Interviewer: What surface of the target does this nanobody cover?

Designer: The target is a nuclear transport factor 2 family protein from an unclassified Streptomyces. The binder covers a pocket lined with aromatic side chains, along with the helices and loops around its rim. All structures and binding outcomes here are predictions from modeled interfaces, not measurements.

Interviewer: The target sequence is: MTPTSEPAREAEPLHIAKKYVSCYNDQNYDELTAILHPRSFRFSHHNRGVYAESAAEFVELLRRMGAEVFPDRRFTAIRSAHVFDDVVLLDTRWSGRPIVTVPGRFEAGTELVMYIKSLIVVDDGVISEIRDHN

The starting binder is: QVQLVESGGGLVQAGGSLRLSCAASGSIFRRADMGWYRQAPGKQRDFLAVITPSGSTEYADSVKGRFTISRDNAKNTAYLQMNSLKVEDTAVYYCAAIILVKGALIYWGQGTQVTVSS

The predicted pose of the binder on its target:
Amino acid sequence: MTPTSEPAREAEPLHIAKKYVSCYNDQNYDELTAILHPRSFRFSHHNRGVYAESAAEFVELLRRMGAEVFPDRRFTAIRSAHVFDDVVLLDTRWSGRPIVTVPGRFEAGTELVMYIKSLIVVDDGVISEIRDHN
Amino acid sequence: QVQLVESGGGLVQAGGSLRLSCAASGSIFRRADMGWYRQAPGKQRDFLAVITPSGSTEYADSVKGRFTISRDNAKNTAYLQMNSLKVEDTAVYYCAAIILVKGALIYWGQGTQVTVSS
Repeated sequence: MTPTSEPAREAEPLHIAKKYVSCYNDQNYDELTAILHPRSFRFSHHNRGVYAESAAEFVELLRRMGAEVFPDRRFTAIRSAHVFDDVVLLDTRWSGRPIVTVPGRFEAGTELVMYIKSLIVVDDGVISEIRDHN
Repeated sequence: QVQLVESGGGLVQAGGSLRLSCAASGSIFRRADMGWYRQAPGKQRDFLAVITPSGSTEYADSVKGRFTISRDNAKNTAYLQMNSLKVEDTAVYYCAAIILVKGALIYWGQGTQVTVSS
């Protein structure tokens, strides 16, 4: 092993996608911001459109969701990951126990589980797009 | 920061109609599911109707055929048309904006009173 080698490389996009998952789970918003494109990041949901047009907007939505609705939310598993060039397709299990009830959607104290497929685009070593399907 | 303001509540005779409005401030409206809920004294808040950004709707069984949810994206406003009102429809009606971001983020209005008299 050479002491001066570059960091080990699983496919760089996969490493960054896993870092996104860990930052999300740890609610580490400073590190999350550092891996999002500073000028062109966007977040969308398939069939619903763009939810955030900047890293700051996305991080704020996540912060509020964690503070106000799902304090313990996390990705509990990466069920599969596929890498093609600069694109990562993650299939994840997500769960959270809400602290409020929204009738017809979820009840306070009752675990909500979702399976989320995310398309994650990496550009210049940071995430430029996340598109969710669930 | 997002505010939702309901209007159109009031007193109405049974069999009558009311149209509730929910005006949203900020840019959130285009991205949100918009919903209507109601809460009678001493009861839980009940789901009534929801409409997605693209216009797909879902209704609670108790109001199907009598209530219609709609939205006007140019005006950042959602509506609930309530027909054939009954005394049991008396409640405070709440507008909700629901953002689906790896879970949900919910914005609530302050509520508007609807009273249906016999």

Numbering is sequential along each chain, rather than by an antibody scheme, and each variant is compared with the parent, the best design so far. Take D33I with G103D. Binder Asp33 forms salt bridges with target Arg48 and Arg105, while binder Gly103 grazes target Phe70, Trp94 and Met114. Improvement or regression?

Designer: A predicted regression, with no reliable placement of the binder. Removing the salt bridges could hurt, as could putting a charge among nonpolar residues.

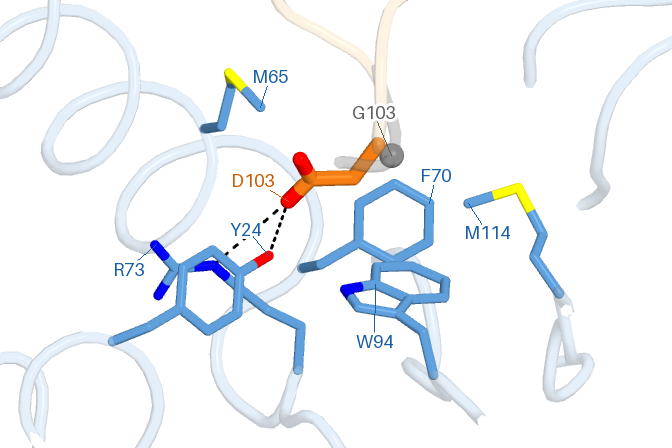
G103D near target Phe70, Trp94 and Met114, with the old side chain gray, the new one orange and target residues blue. In every panel, a dashed line is a polar contact in that particular model; a bond that most other predictions lack is treated as absent in the text.

Interviewer: Binder Ala104 rests on target Phe106. Does A104L raise, lower or preserve binding?

Designer: It preserves predicted binding, so the parent stays. Leucine rests on the same ring, suggesting that extra bulk is tolerated here but adds little.

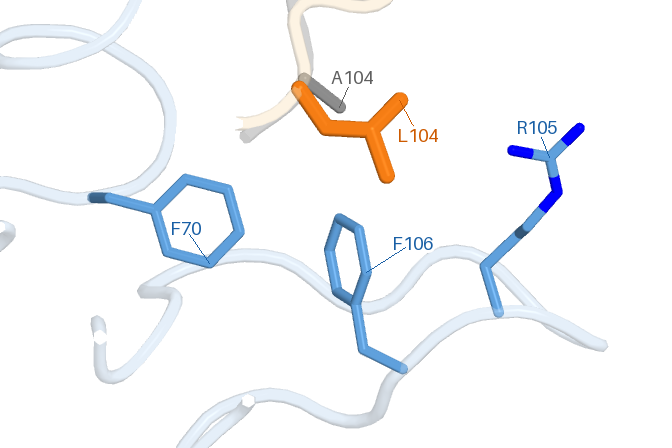
A104L beside target Phe70, Arg105 and Phe106.

Interviewer: Binder Pro53 and Ile98 lightly touch target Arg48 and Arg105, respectively. Should I prioritize P53Q with I98K?

Designer: No, predicted binding falls sharply, and the binding geometry is uncertain. Lysine may be repelled by target Arg105, and losing proline may loosen CDR2.

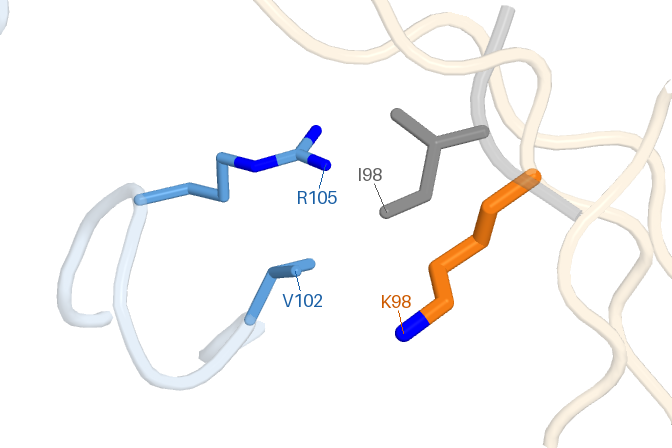
I98K near target Val102 and Arg105.

Interviewer: Binder Ile106 lies against target Val102, and binder Tyr107 packs and hydrogen-bonds with target Arg64. What happens with I106F and Y107V?

Designer: Binding is expected to deteriorate, and the model settles on no clear arrangement. Valine lacks tyrosine's ring and hydroxyl, while phenylalanine may crowd the rim. Either could be responsible.

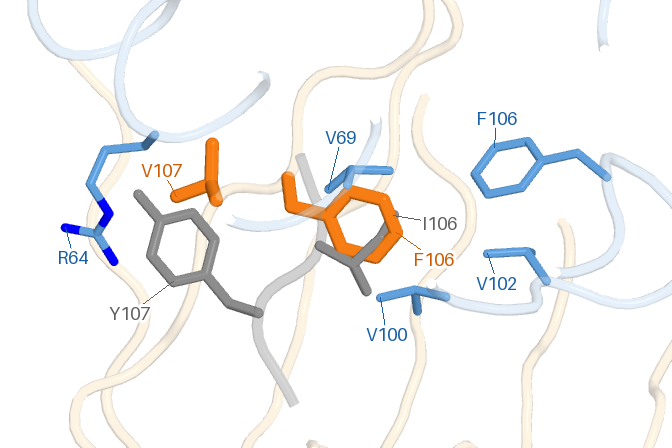
I106F and Y107V near target Arg64, Val69 and Val102.

Interviewer: Back to binder Gly103, which just brushes the pocket lining. Does G103W leave binding intact?

Designer: Yes, essentially untouched in the prediction. Tryptophan packs against target Phe43, Met65 and Met114, but the binder shifts and its Asp33 loses its salt bridges. Gains and losses may cancel, and the change is not kept.

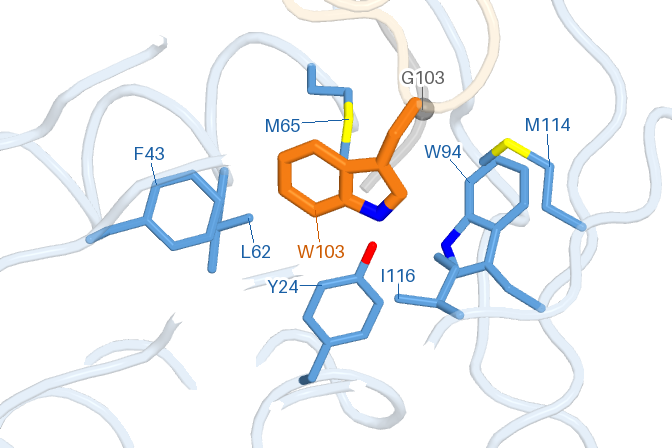
G103W among target Phe43, Met65 and Met114.

Interviewer: Binder Leu100 leans on target Arg48 and Tyr51. Is weaker binding predicted for L100F with G103Y, which again replaces that glycine?

Designer: Yes, weaker binding is predicted, with no dependable model of the complex. Since binder position 103 accepts tryptophan, size alone there seems an unlikely cause.

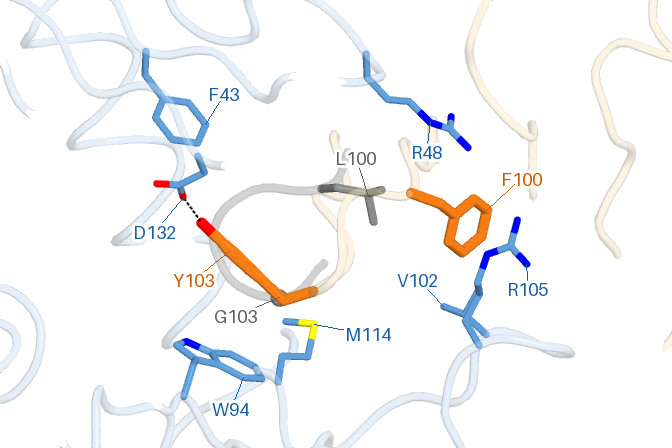
G103Y and L100F near target Phe43, Arg48, Trp94 and Arg105.

Interviewer: At those same positions, is L100F with G103L an improvement or a regression?

Designer: A predicted regression, again without a trustworthy placement. The shared L100F may fit poorly at the rim, but it never appears alone, so that remains a suspicion.

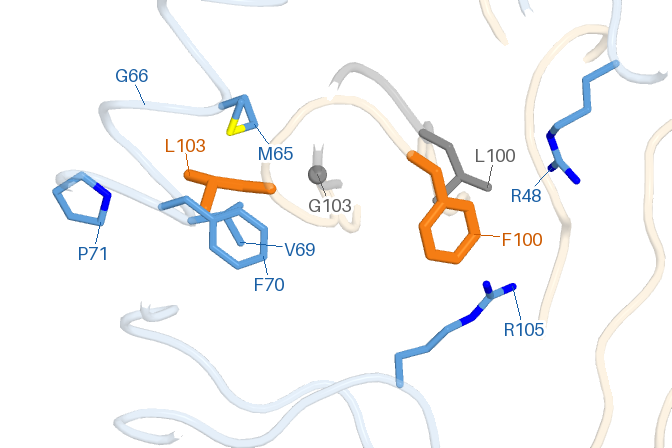
L100F and G103L, laid onto the parent's pose, near target Arg48, Met65, Phe70 and Arg105.

Interviewer: Binder Lys102 reaches into the pocket, forming a salt bridge with target Asp132, hydrogen-bonding to Tyr20 and Ser118, and lying against Tyr24 and Phe75. Does K102R raise, lower or preserve binding?

Designer: It raises predicted binding and becomes the parent. Arginine keeps the links to target Asp132 and Tyr20 and packs on Phe43, Met65 and Phe75. Its flat, charged tip may suit an acid surrounded by rings. The binder also shifts: its Tyr37 gains a hydrogen bond to the backbone of target Thr101, while its Asp33 loses target Arg48.

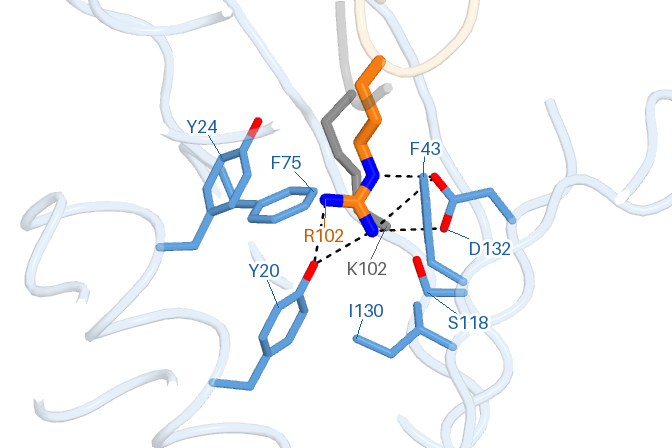
K102R among target Tyr20, Phe43, Phe75 and Asp132.

Interviewer: Binder Asp33 now pairs with target Arg105, and binder Tyr107 rests on target Leu61. Should I prioritize D33N with Y107M?

Designer: No, predicted binding falls. Asparagine makes no lasting contact, and methionine only skims target Arg64. The missing charge, the missing ring or both could explain it.

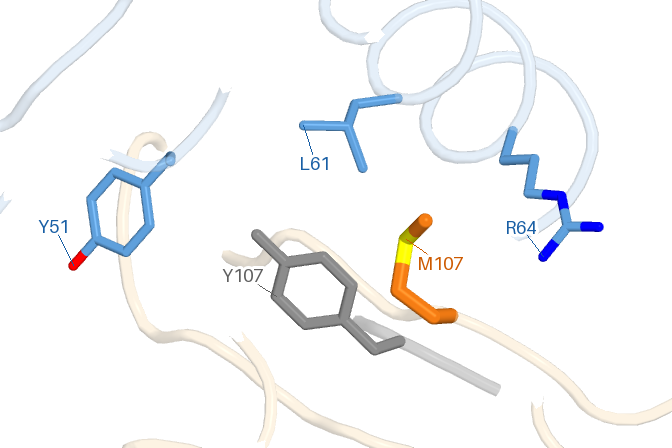
Y107M near target Tyr51, Leu61 and Arg64.

Interviewer: Binder Glu58 touches target Pro103. Binder Leu100 packs on target Arg105, with a backbone hydrogen bond to target Arg48. What happens with E58I and L100R?

Designer: Binding is expected to improve, and both changes carry forward. Isoleucine offers target Pro103 a nonpolar partner. The new arginine packs along target Arg48 and Arg105 despite their like charge, and makes a backbone hydrogen bond with target Tyr51. Better packing may outweigh repulsion, though neither change can be credited alone.

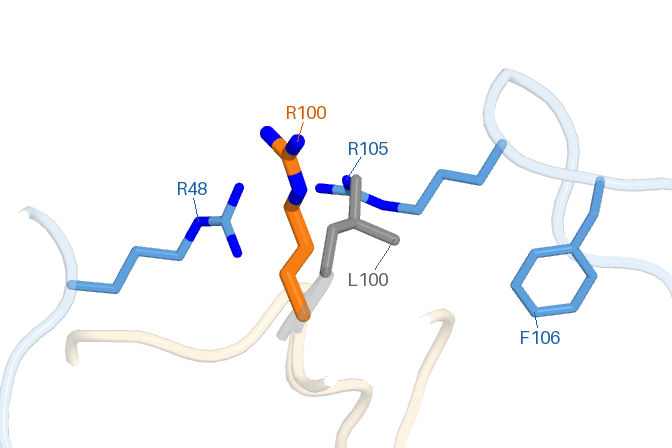
L100R beside target Arg48, Arg105 and Phe106.

Interviewer: Binder Arg31 hydrogen-bonds to the backbone of target Arg48 and Val50, and binder Asp33 still pairs with target Arg105. Does R31G with D33K leave binding intact?

Designer: No, it severely impairs predicted binding. Glycine loses contact, and lysine only brushes target Pro103 and Arg105. Losing the hydrogen bonds and reversing the charge plausibly both weaken CDR1's hold.

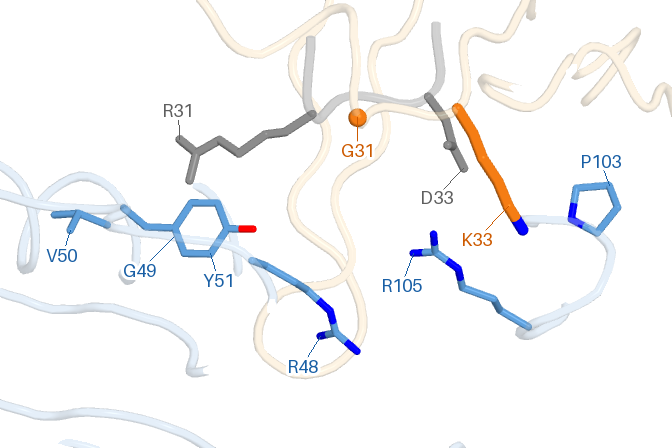
R31G and D33K near target Arg48, Val50, Pro103 and Arg105.

Interviewer: Binder Ile106 now sits against target Val69. Is weaker binding expected from I106D with D33E, which lengthens the partner of target Arg105?

Designer: Yes, much weaker binding is predicted, and the binder's position is unresolved. I suspect the charge introduced against a nonpolar patch, although glutamate's extra length could also matter.

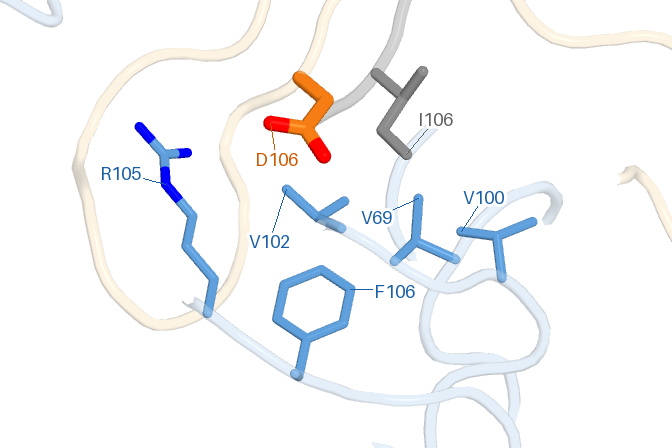
I106D near target Val69, Val100 and Val102.

Interviewer: Binder Arg102 holds target Tyr20 and Asp132, and binder Tyr107 lies against target Arg64. Is R102K with Y107K an improvement or a regression?

Designer: A large predicted regression. Binder Lys102 retains both polar links, but reverses an earlier gain. Binder Lys107 puts a positive charge beside target Arg64, probably adding to the cost.

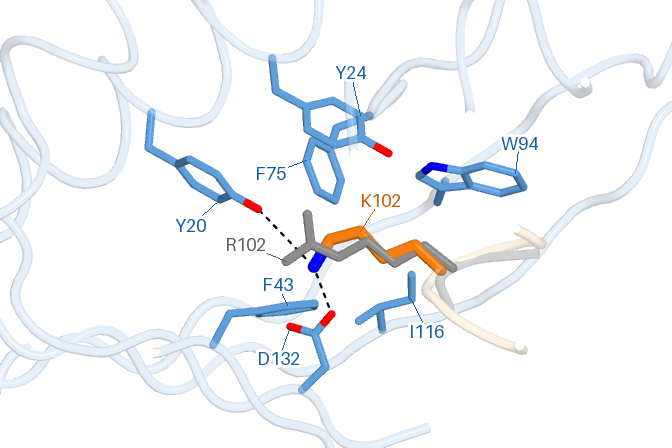
R102K among target Tyr20, Tyr24, Trp94 and Asp132.

Interviewer: Binder Arg102 also packs against target Phe43, Phe75 and Ile116. Does R102L raise, lower or preserve binding?

Designer: It lowers predicted binding greatly. Leucine finds target Phe43, Phe58 and Leu62, but loses Tyr20 and Asp132. As a lone change, it suggests that nonpolar packing cannot replace those polar links.

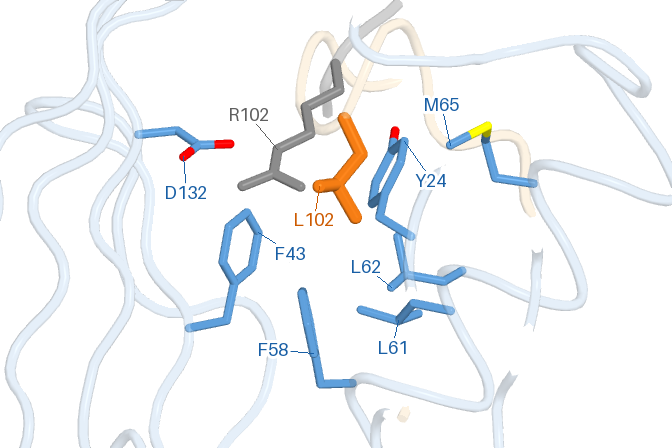
R102L near target Phe43, Phe58, Leu62 and Asp132.

Interviewer: Binder Arg100 lies along target Arg48 and Arg105, and binder Ala104 touches target Phe106. Should I prioritize R100E with A104G?

Designer: No particular reason; predicted binding is about level, so the parent stays. Glutamate forms salt bridges with both arginines, while glycine has only faint contacts. The bridges may offset lost packing, or charge may matter little here. The contacts don't settle it.

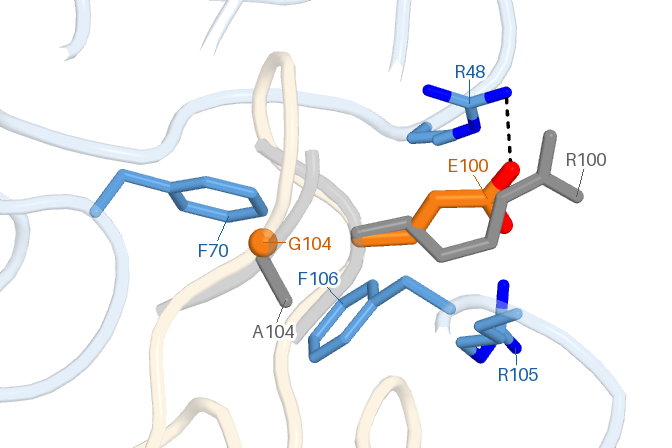
R100E and A104G near target Arg48, Arg105 and Phe106.

Interviewer: Binder Val101 touches target Phe43, Tyr51, Leu61 and Met65. What happens when V101F accompanies A104G, which removes the methyl against target Phe106?

Designer: Predicted binding improves, and both changes enter the parent. Phenylalanine keeps target Phe43, Leu61 and Met65 and reaches Val50, Phe58 and Leu62, while glycine again contacts little. Fuller occupation of this hydrophobic space is the likely reason, though V101F is never assessed alone.

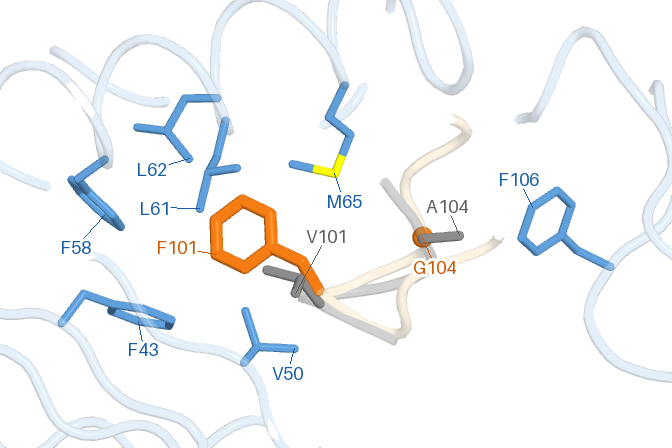
V101F and A104G near target Phe43, Phe58, Leu62, Met65 and Phe106.

Interviewer: The binder's Val50 grazes target Pro103, and its Tyr107 rests on target Arg64. Does V50W with Y107Q leave binding intact?

Designer: No, predicted binding is badly impaired. Tryptophan packs on target Val102 and Pro103, but glutamine has no stable partner and the binder shifts. Its Arg100 loses a backbone hydrogen bond with target Arg48. The added bulk may displace the binder, and losing tyrosine may compound that.

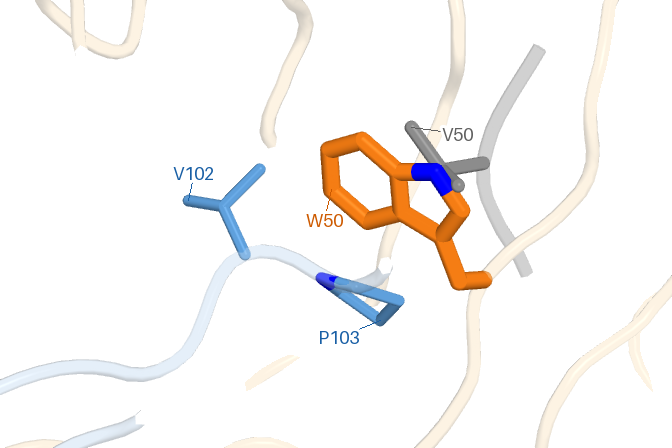
V50W beside target Val102 and Pro103.

Interviewer: Binder Ile98 contacts target Val102, and binder Leu105 lies against target Leu61, Arg64 and Met65. Is weaker binding predicted for I98T with L105H?

Designer: Yes, far weaker binding is expected, with no convincing arrangement of the complex. Both changes bring polar groups to largely nonpolar contacts, so either could contribute.

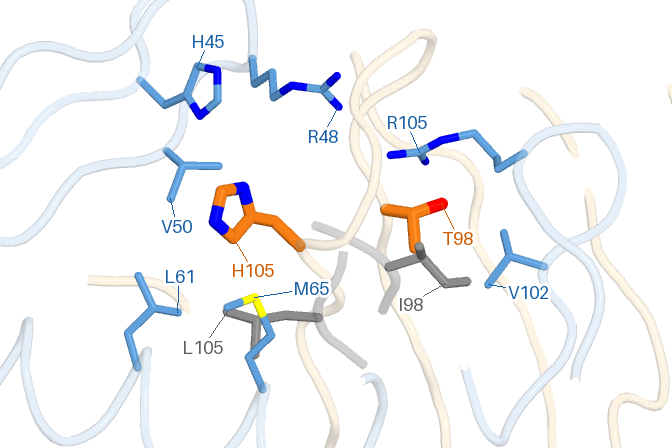
L105H and I98T near target Leu61, Met65 and Val102.

Interviewer: Which design comes out best overall?

Designer: The one carrying E58I, L100R, V101F, K102R and A104G. Its predicted binding is far better than the start's, and its interface is modeled with confidence.

Its sequence is: QVQLVESGGGLVQAGGSLRLSCAASGSIFRRADMGWYRQAPGKQRDFLAVITPSGSTIYADSVKGRFTISRDNAKNTAYLQMNSLKVEDTAVYYCAAIIRFRGGLIYWGQGTQVTVSS

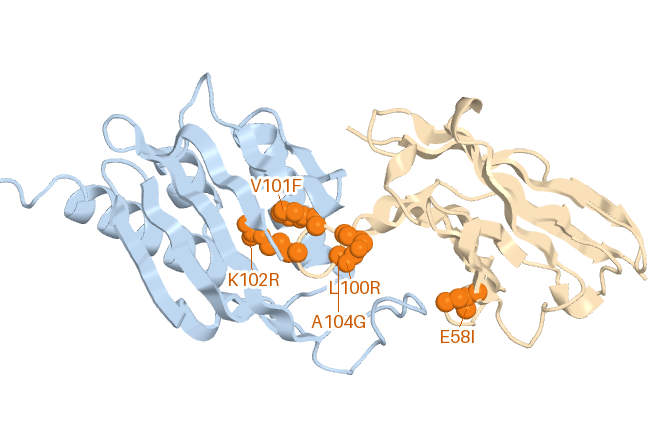
The final complex, with the target pale blue, the binder pale orange and side chains that differ from the start as orange spheres.

Interviewer: What does this target want from a binder?

Designer: The predictions favor a CDR3 that meets both the polar and nonpolar parts of the pocket. The clearest preference is arginine at binder position 102, reaching target Asp132 and Tyr20. Beside it, they favor phenylalanine at 101, filling the space around target Phe43, Phe58 and Leu62.

Around the rim, they favor nonpolar side chains at binder positions 58, 98, 105 and 106, Tyr107 against target Arg64, Asp33 against target Arg105, and keeping Arg31. That evidence is softer because it comes from paired changes. Binder position 100 appears to accept either charge, and extra bulk at 103 or 104 brings no predicted gain.

They argue against removing the charge at binder position 102 and, more tentatively, against adding polar groups to the nonpolar rim contacts or placing lysine at 33, 98 or 107, close to the target's arginines.